# Swapping side chains on a minibinder for an acyl dehydratase

The target is an acyl dehydratase from Solihabitans fulvus, possibly a single domain of the full protein. Its binding site spans a helical surface and a neighboring stretch of β-strand, and the binder is an 85-residue miniprotein.

Target sequence: MTSLHGVVAVGLVSTCSRTYTDDDVTRFCALVGRSARPLPEFLPYLMVIAPLVGLSAELNCLPTRMTWSVARPVRRDETLIAEVEVTRVDPAGDRVRIAFDALVRCDTDVVVEGHSTGVLLA

Starting binder: MERKLVLVSYVLMLIIVRAKYNPEDKNIDYDIDADDIIEEYKKEPDAEKLLEKLRKKAVKRLKKEGFKKATLEDMKKSDKFWEFI

In silico complex, binder last:
Amino acid sequence: MTSLHGVVAVGLVSTCSRTYTDDDVTRFCALVGRSARPLPEFLPYLMVIAPLVGLSAELNCLPTRMTWSVARPVRRDETLIAEVEVTRVDPAGDRVRIAFDALVRCDTDVVVEGHSTGVLLA
Amino acid sequence: MERKLVLVSYVLMLIIVRAKYNPEDKNIDYDIDADDIIEEYKKEPDAEKLLEKLRKKAVKRLKKEGFKKATLEDMKKSDKFWEFI
């Protein structure tokens, strides 16, 4: 894993896509002990940020600050495309501090945007 | 540094986002001191114990801030969110 986590530089872009089906939503509600009828209002908002959380975790970045704006929740069967771009890398002793921009879009809509900082784990 | 520390931090983030959900405020502002988490893990390298300690602190802080729906049991259920991602 060092090749993925040892090559973090300003301008590095990481992307992923995620589509949540009705079955996915139903299974998640069951997993957390909630009815899907009515659907908990918080769930589509958690779902729209989840791909960014996954990308951030794959950078092996321990978060220190996340400031994200969610324009709308995920809609049924939408494909989300998430993206992070490293904007700063600051070595600081036995740690490396990074900053990155975060974005989720669906087609031409930007549904999440923001900025994050964290500590890169070597 | 263990992937488990990263997962612990994001589990906490998701728990806090869920507990603070407000349909009139769609901004997520999450802030933790990663240095404290790293140093705590160095003293006791047990991610599950660290997660449990951090969950308890988060529940206490959320209730102090007026988010009375936050319970430890709900936070434990949110641990399974990773199976969905």
């Amino acid at each position: 894993m060092t090749s993925l986590h040892g090559v973090v530089a300003v301008g590095l872009v990481s992307t992923c896509s995620r589509t949540y089906t009705d079955d996915d939503v139903t299974r998640f509600c069951a997993l957390v002990g909630r009815s899907a009828r009515p659907l908990p209002e918080f769930l589509p908002y958690l779902m729209v940020i989840a791909p960014l959380v996954g990308l951030s975790a794959e950078l092996n970045c321990l978060p220190t600050r996340m400031t994200w704006s969610v324009a709308r929740p995920v809609r049924r069967d939408e494909t989300l495309i998430a993206e992070v771009e490293v904007t700063r890398v600051d070595p600081a002793g036995d740690r490396v501090r990074i900053a990155f921009d975060a974005l989720v879009r669906c087609d031409t809509d930007v549904v999440v945007e923001g900025h994050s900082t964290g500590v890169l784990l070597a | 540094m263990e992937r488990k520390l990263v997962l612990v931090s994001y589990v906490l983030m998701l728990i806090i986002v869920r507990a603070k959900y407000n349909p009139e405020d769609k901004n997520i502002d999450y802030d933790i001191d990663a240095d404290d988490i790293i140093e705590e893990y160095k003293k006791e390298p047990d991610a599950e114990k660290l997660l449990e300690k951090l969950r308890k602190k988060a529940v206490k802080r959320l209730k102090k801030e007026g988010f009375k729906k936050a319970t430890l049991e709900d936070m434990k259920k949110s641990d399974k969110f990773w199976e969905f991602i």

All structures and binding effects here are computed, not measured. Each design adds a few swaps to the current lead, which at first is the starting binder.

## Y30W + D35E + I85Y

The binder's Y30 lies against target M66, D35 forms salt bridges with target R95 and R97, and I85 touches target A50 and V53. True or false: this design would outperform the current lead?

False, it is predicted to underperform. W30 keeps only the backbone hydrogen bond to M66, E35 loses R97, and Y85 loses V53. The larger side chains may all fit less well.

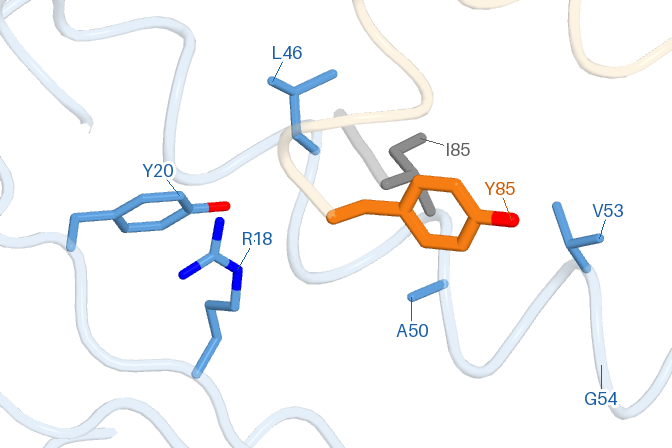
I85Y near target A50 and V53, with the old side chain gray, the new one orange and target residues blue. Throughout, dashed lines are the polar contacts of just the one model drawn; the text follows the consensus of the predictions, so the two can differ.

## L5F + R18Q + D29M

The binder's L5 grazes target L62, and D29 skims the target strand. Binder R18 touches target F42, close to the like-charged R34. Do these swaps loosen the binder's hold?

No, the predicted hold is about the same. F5 stays peripheral, Q18 keeps F42 without the repulsion, and M29 meets target T67. Small losses elsewhere may offset these gains.

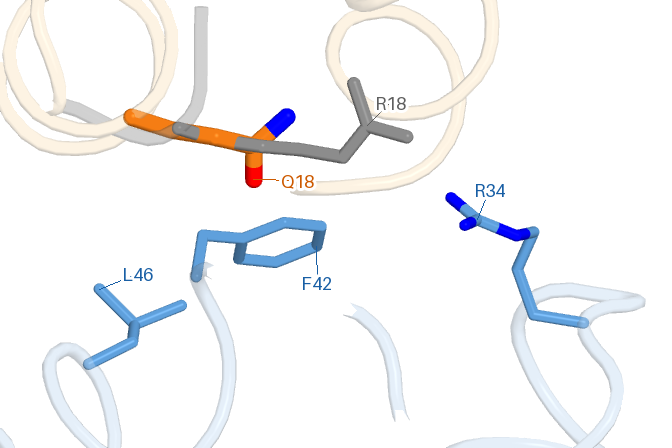
R18Q beside target R34, F42 and L46.

## R3Q + Y21D + K80A

The binder's R3 brushes target A57 and N60, Y21 rests on target E41, F42 and Y45, and K80 touches target L31. Could these swaps weaken the interaction?

Yes, the predicted loss is large, and the binder can no longer be placed reliably. Replacing a ring with a negative charge near E41 is a plausible cause, but there are no trustworthy contacts to check.

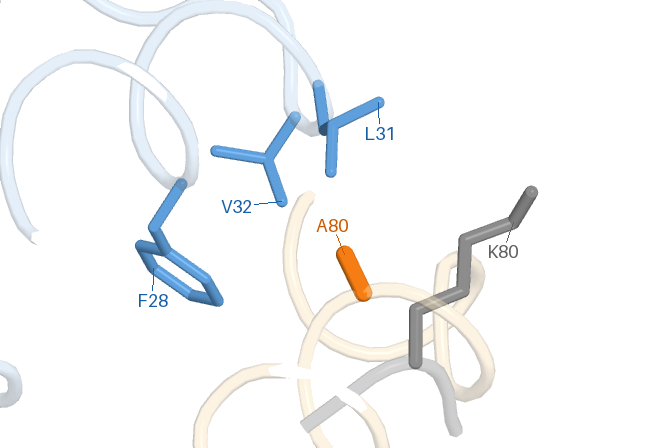
K80A beside target F28, L31 and V32.

## A34M + M75L

The binder's A34 nestles against target L62 and V119, while M75 has no lasting hold on the target. What consequence do these swaps have?

Predicted binding becomes weaker. L75 stays off the interface, and M34 trades V119 for target T64, while binder I38 loses L62. The longer methionine may crowd this corner.

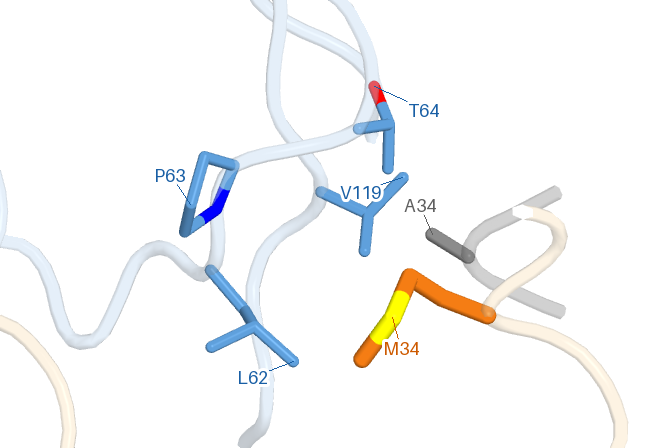
A34M among target L62, P63, T64 and V119.

## I28V + F84W

The binder's I28 touches target I49 and V70, and F84 sits among target Y20, D24, F28 and M47. Would these swaps hurt how the binder sticks?

Yes, they are predicted to hurt. V28 keeps its backbone bond to target W68 but loses both side-chain contacts. W84 adds hydrogen bonds with target R18 and D24 but leaves M47. The lost nonpolar contact probably outweighs the new bonds.

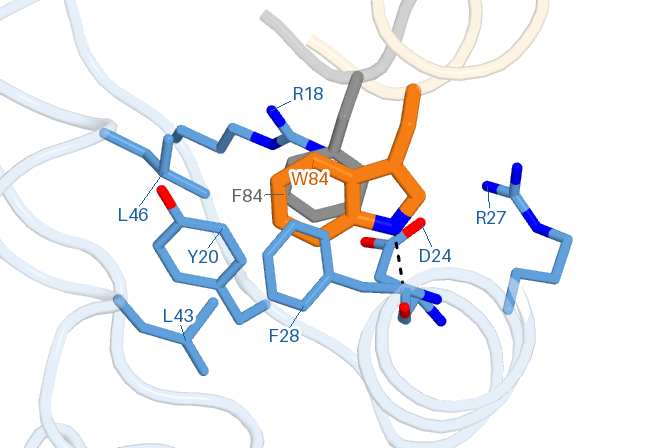
F84W with target R18, Y20, D24 and F28.

## V11I + K42E

The binder's V11 makes no consistent contact, and K42 sits near target R95, another positive charge. What do these swaps do to affinity?

They raise predicted affinity, and this design becomes the current lead. The binder repositions, I11 reaches target M66, and E42 forms a salt bridge with R95. Extra nonpolar reach and turning repulsion into attraction could both contribute.

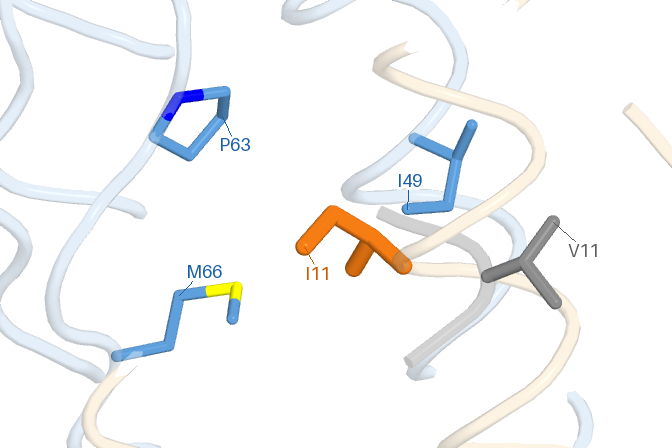
V11I near target I49, P63 and M66.

## L5K + I32T + M75L

The binder's L5 now grazes target V53, and M75 remains off the interface. Binder I32 touches target T64 and M66, with a backbone bond to T64. True or false: this design would beat the current lead?

False, the prediction is a tie, so the lead stays. K5 and L75 make no lasting contact. T32 loses M66 but adds hydrogen bonds to the backbone of target P63 and T64, perhaps an even trade.

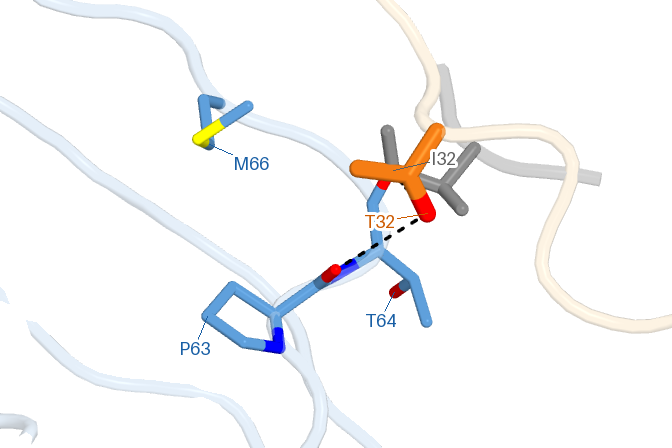
I32T beside target P63, T64 and M66.

## I11K + D29E

The binder's I11 leans on target M66, while D29 pairs with target R65 and hydrogen-bonds to T67. Do these swaps reduce the binder's hold?

Yes, the modelled hold is reduced. The binder moves, K11 loses M66, and E29 keeps R65 but not T67. A charged lysine likely suits the nonpolar spot by M66 poorly.

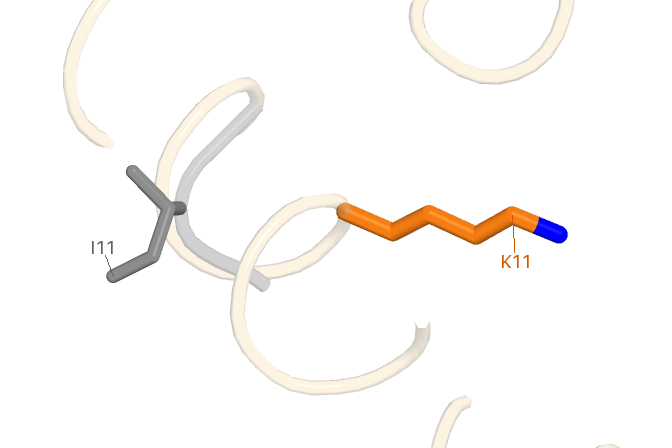
I11K, with the old binder laid onto the new pose and no target residue close enough to draw.

## K4Y + A34D

The binder's K4 touches target A57 and N60 and bonds to the A57 backbone. Binder A34 now rests on target T64. Could these swaps weaken the interaction?

Unlikely; it is expected to stay similar. Y4 spreads across target S56, A57, C61 and L121, bonding to the C61 backbone, while D34 falls out of contact. Gain and loss may cancel.

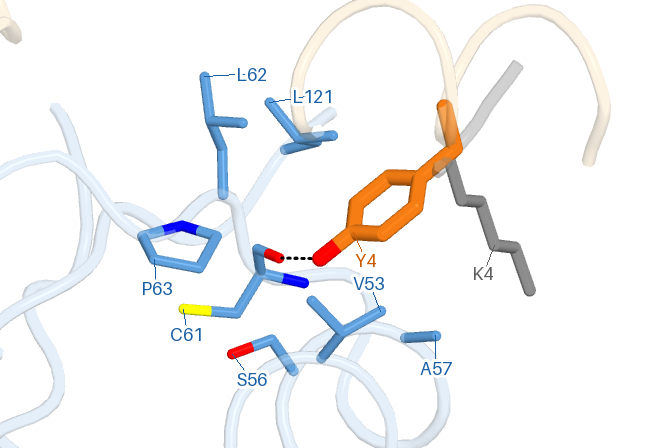
K4Y near target S56, A57, C61 and L121.

## A19I + I28R + D29E

The binder's A19 touches target F42, I28 lies against target Y45, M66 and W68, and D29 engages target R65 and T67. What follows for binding?

Predicted binding is essentially unchanged. I19 keeps F42, but the binder's strand slides: R28 pairs with target V70, E29 meets S69, and binder Y30 bonds to W68 instead of M66. Backbone pairing in a new register apparently replaces what is lost.

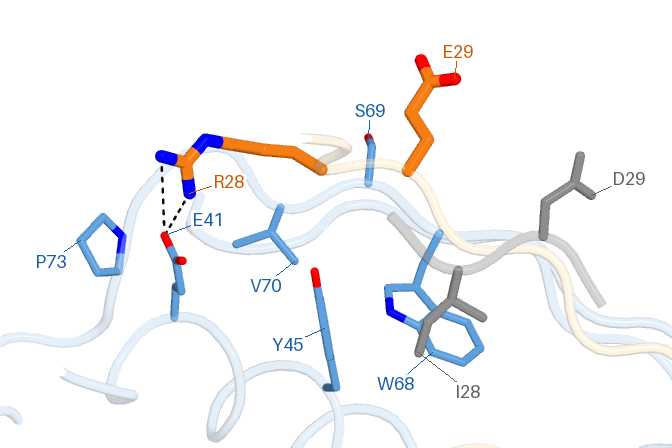
I28R and D29E near target W68, S69 and V70, with the old binder laid onto the new pose.

## V8L + Y30F + F81L

The binder's V8 only skims target I49, V53 and S56. Binder Y30 lies on target M66, and F81 touches target F28, L31, V32 and L46. Would these swaps hurt?

No, they are predicted to help, and all three enter the current lead. L8 reaches target I49, L52, V53 and P63, F30 keeps M66, and L81 loses V32. Leucine filling nonpolar space at position 8 is the likeliest explanation, though it is not tested alone.

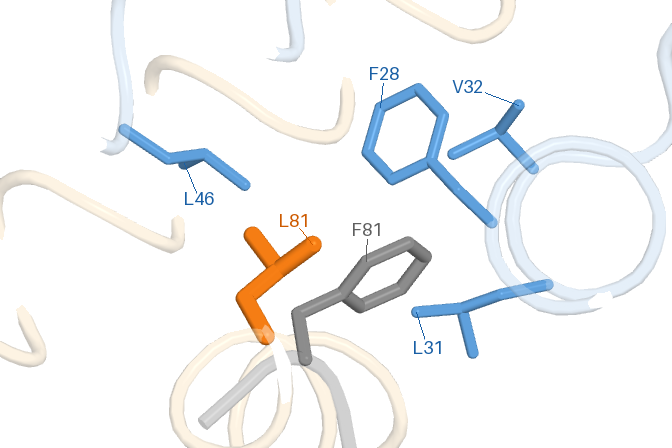
F81L among target F28, L31, V32 and L46.

## I16F + L81F

The binder's I16 brushes target L31 and V32, and L81 touches target F28, L31 and L46. What does this pair do to affinity?

It raises predicted affinity, making this the current lead. F16 settles onto L31 and V32, while the restored F81 touches just F28. The ring at 16 probably covers this hydrophobic patch better than isoleucine.

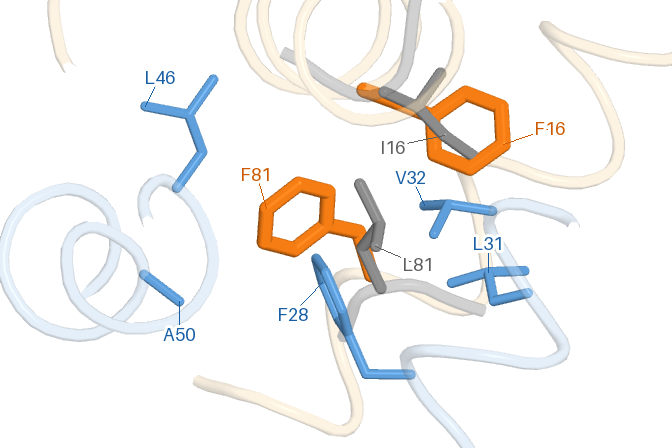
L81F and I16F near target F28, L31 and V32.

## A19L + E24Y + K26E

The binder's A19 grazes target F28 and V32, and E24 makes no consistent contact. Binder K26 touches target V70 and pairs with its backbone. True or false: this design would outperform the current lead?

False, it is predicted to do worse. L19 reaches target F28, F42 and Y45, and Y24 stays unengaged. E26 keeps the V70 bond and adds one to Y45, but stops resting against V70. These mostly added contacts do not explain the decline.

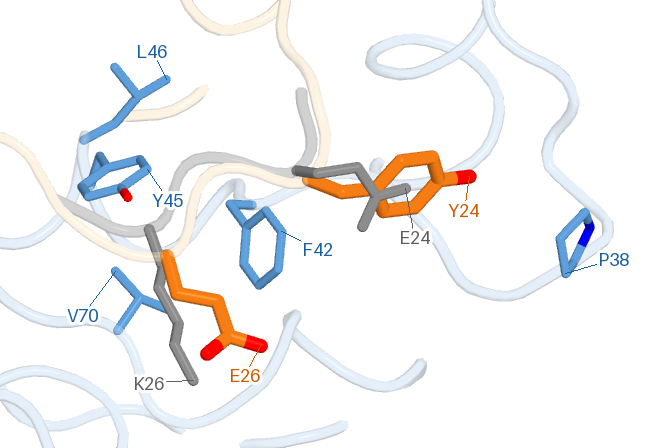
K26E and E24Y near target F42, Y45 and V70.

## F16I + D31M

The binder's F16 covers target L31 and V32, and D31 forms a salt bridge with target R65. Do these swaps loosen the hold?

Yes, the predicted hold is looser. I16 touches target L46 instead, and M31 lies along R65 with no charge to offer. Either loss could be responsible.

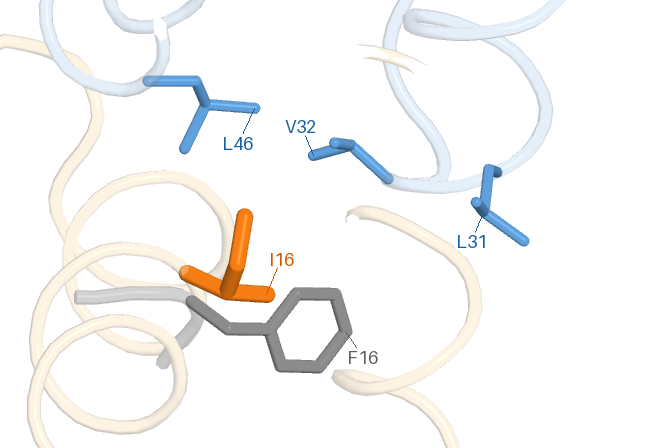
F16I near target L31, V32 and L46.

## R18Y + D31E

The binder's R18 has no lasting contact in the current lead, while D31 pairs with target R65. Could these swaps weaken the interaction?

Yes, the prediction is far weaker. E31 keeps the salt bridge, and Y18 meets target V32, F42 and R37. But the binder moves, and its L8, I11 and F16 lose target P63, M66 and L31, respectively. The new ring may pull the helix from a better seat.

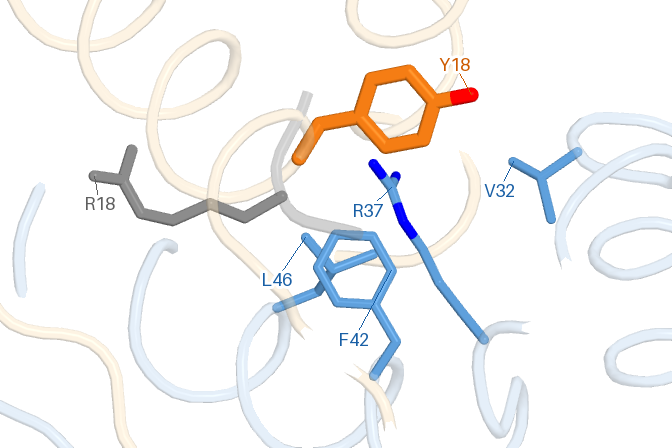
R18Y beside target V32, R37 and F42.

## F16I + A19L

The binder's F16 rests on target L31 and V32, and A19 skims target F28 and V32. What consequence does this pair have?

Computed binding becomes weaker. I16 drops out of contact, while L19 touches target F42. Both designs that remove F16 decline, suggesting the ring matters, though both with A19L decline too.

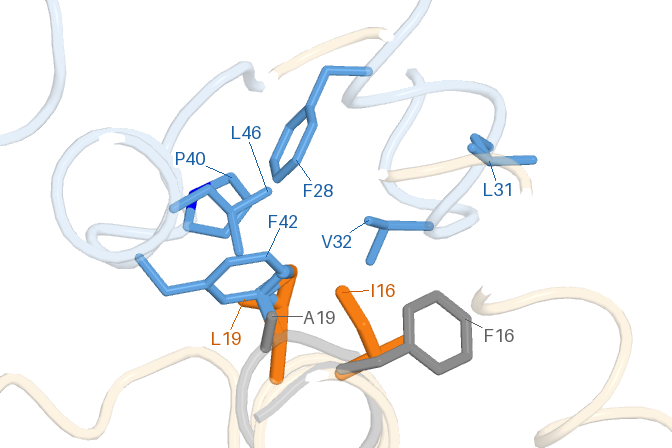
A19L and F16I near target F28, L31, V32 and F42.

## What this target wants

The best design is the lead formed by I16F + L81F. It differs from the start by V8L + V11I + I16F + Y30F + K42E and is predicted to bind far better, with a confidently modelled interface.

Final binder: MERKLVLLSYILMLIFVRAKYNPEDKNIDFDIDADDIIEEYEKEPDAEKLLEKLRKKAVKRLKKEGFKKATLEDMKKSDKFWEFI

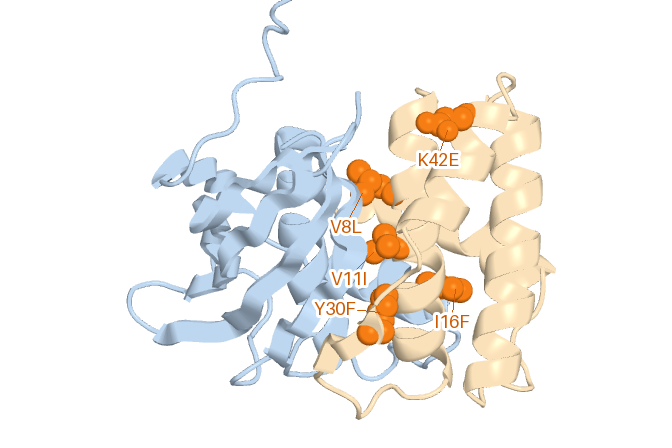
The final complex, with the target pale blue, the binder pale orange and side chains that differ from the start as orange spheres.

The predictions favor a binder strand paired with the target's backbone, with binder positions 26, 28, 30 and 32 bonded to target V70, W68, M66 and T64. They also favor nonpolar side chains with enough reach: leucine at 8 against target P63, isoleucine at 11 and phenylalanine at 30 against M66, and phenylalanine at 16 over L31 and V32. Binder F81 and F84 cover target F28, while L7, I37 and I38 gather around target L62.

Acidic side chains suit the target's arginines, with binder D29 and D31 facing R65 and D35 facing R95. E42 removes a like charge near R95, although its salt bridge is absent from the final model.

Since swaps always come in groups, the warnings are inferences. The predictions argue against lysine at 11, shrinking 16, and extra bulk at 30, 34, 84 or 85. The steepest predicted losses come with R3Q + Y21D + K80A and R18Y + D31E, and the latter suggests avoiding new contacts that unseat established ones.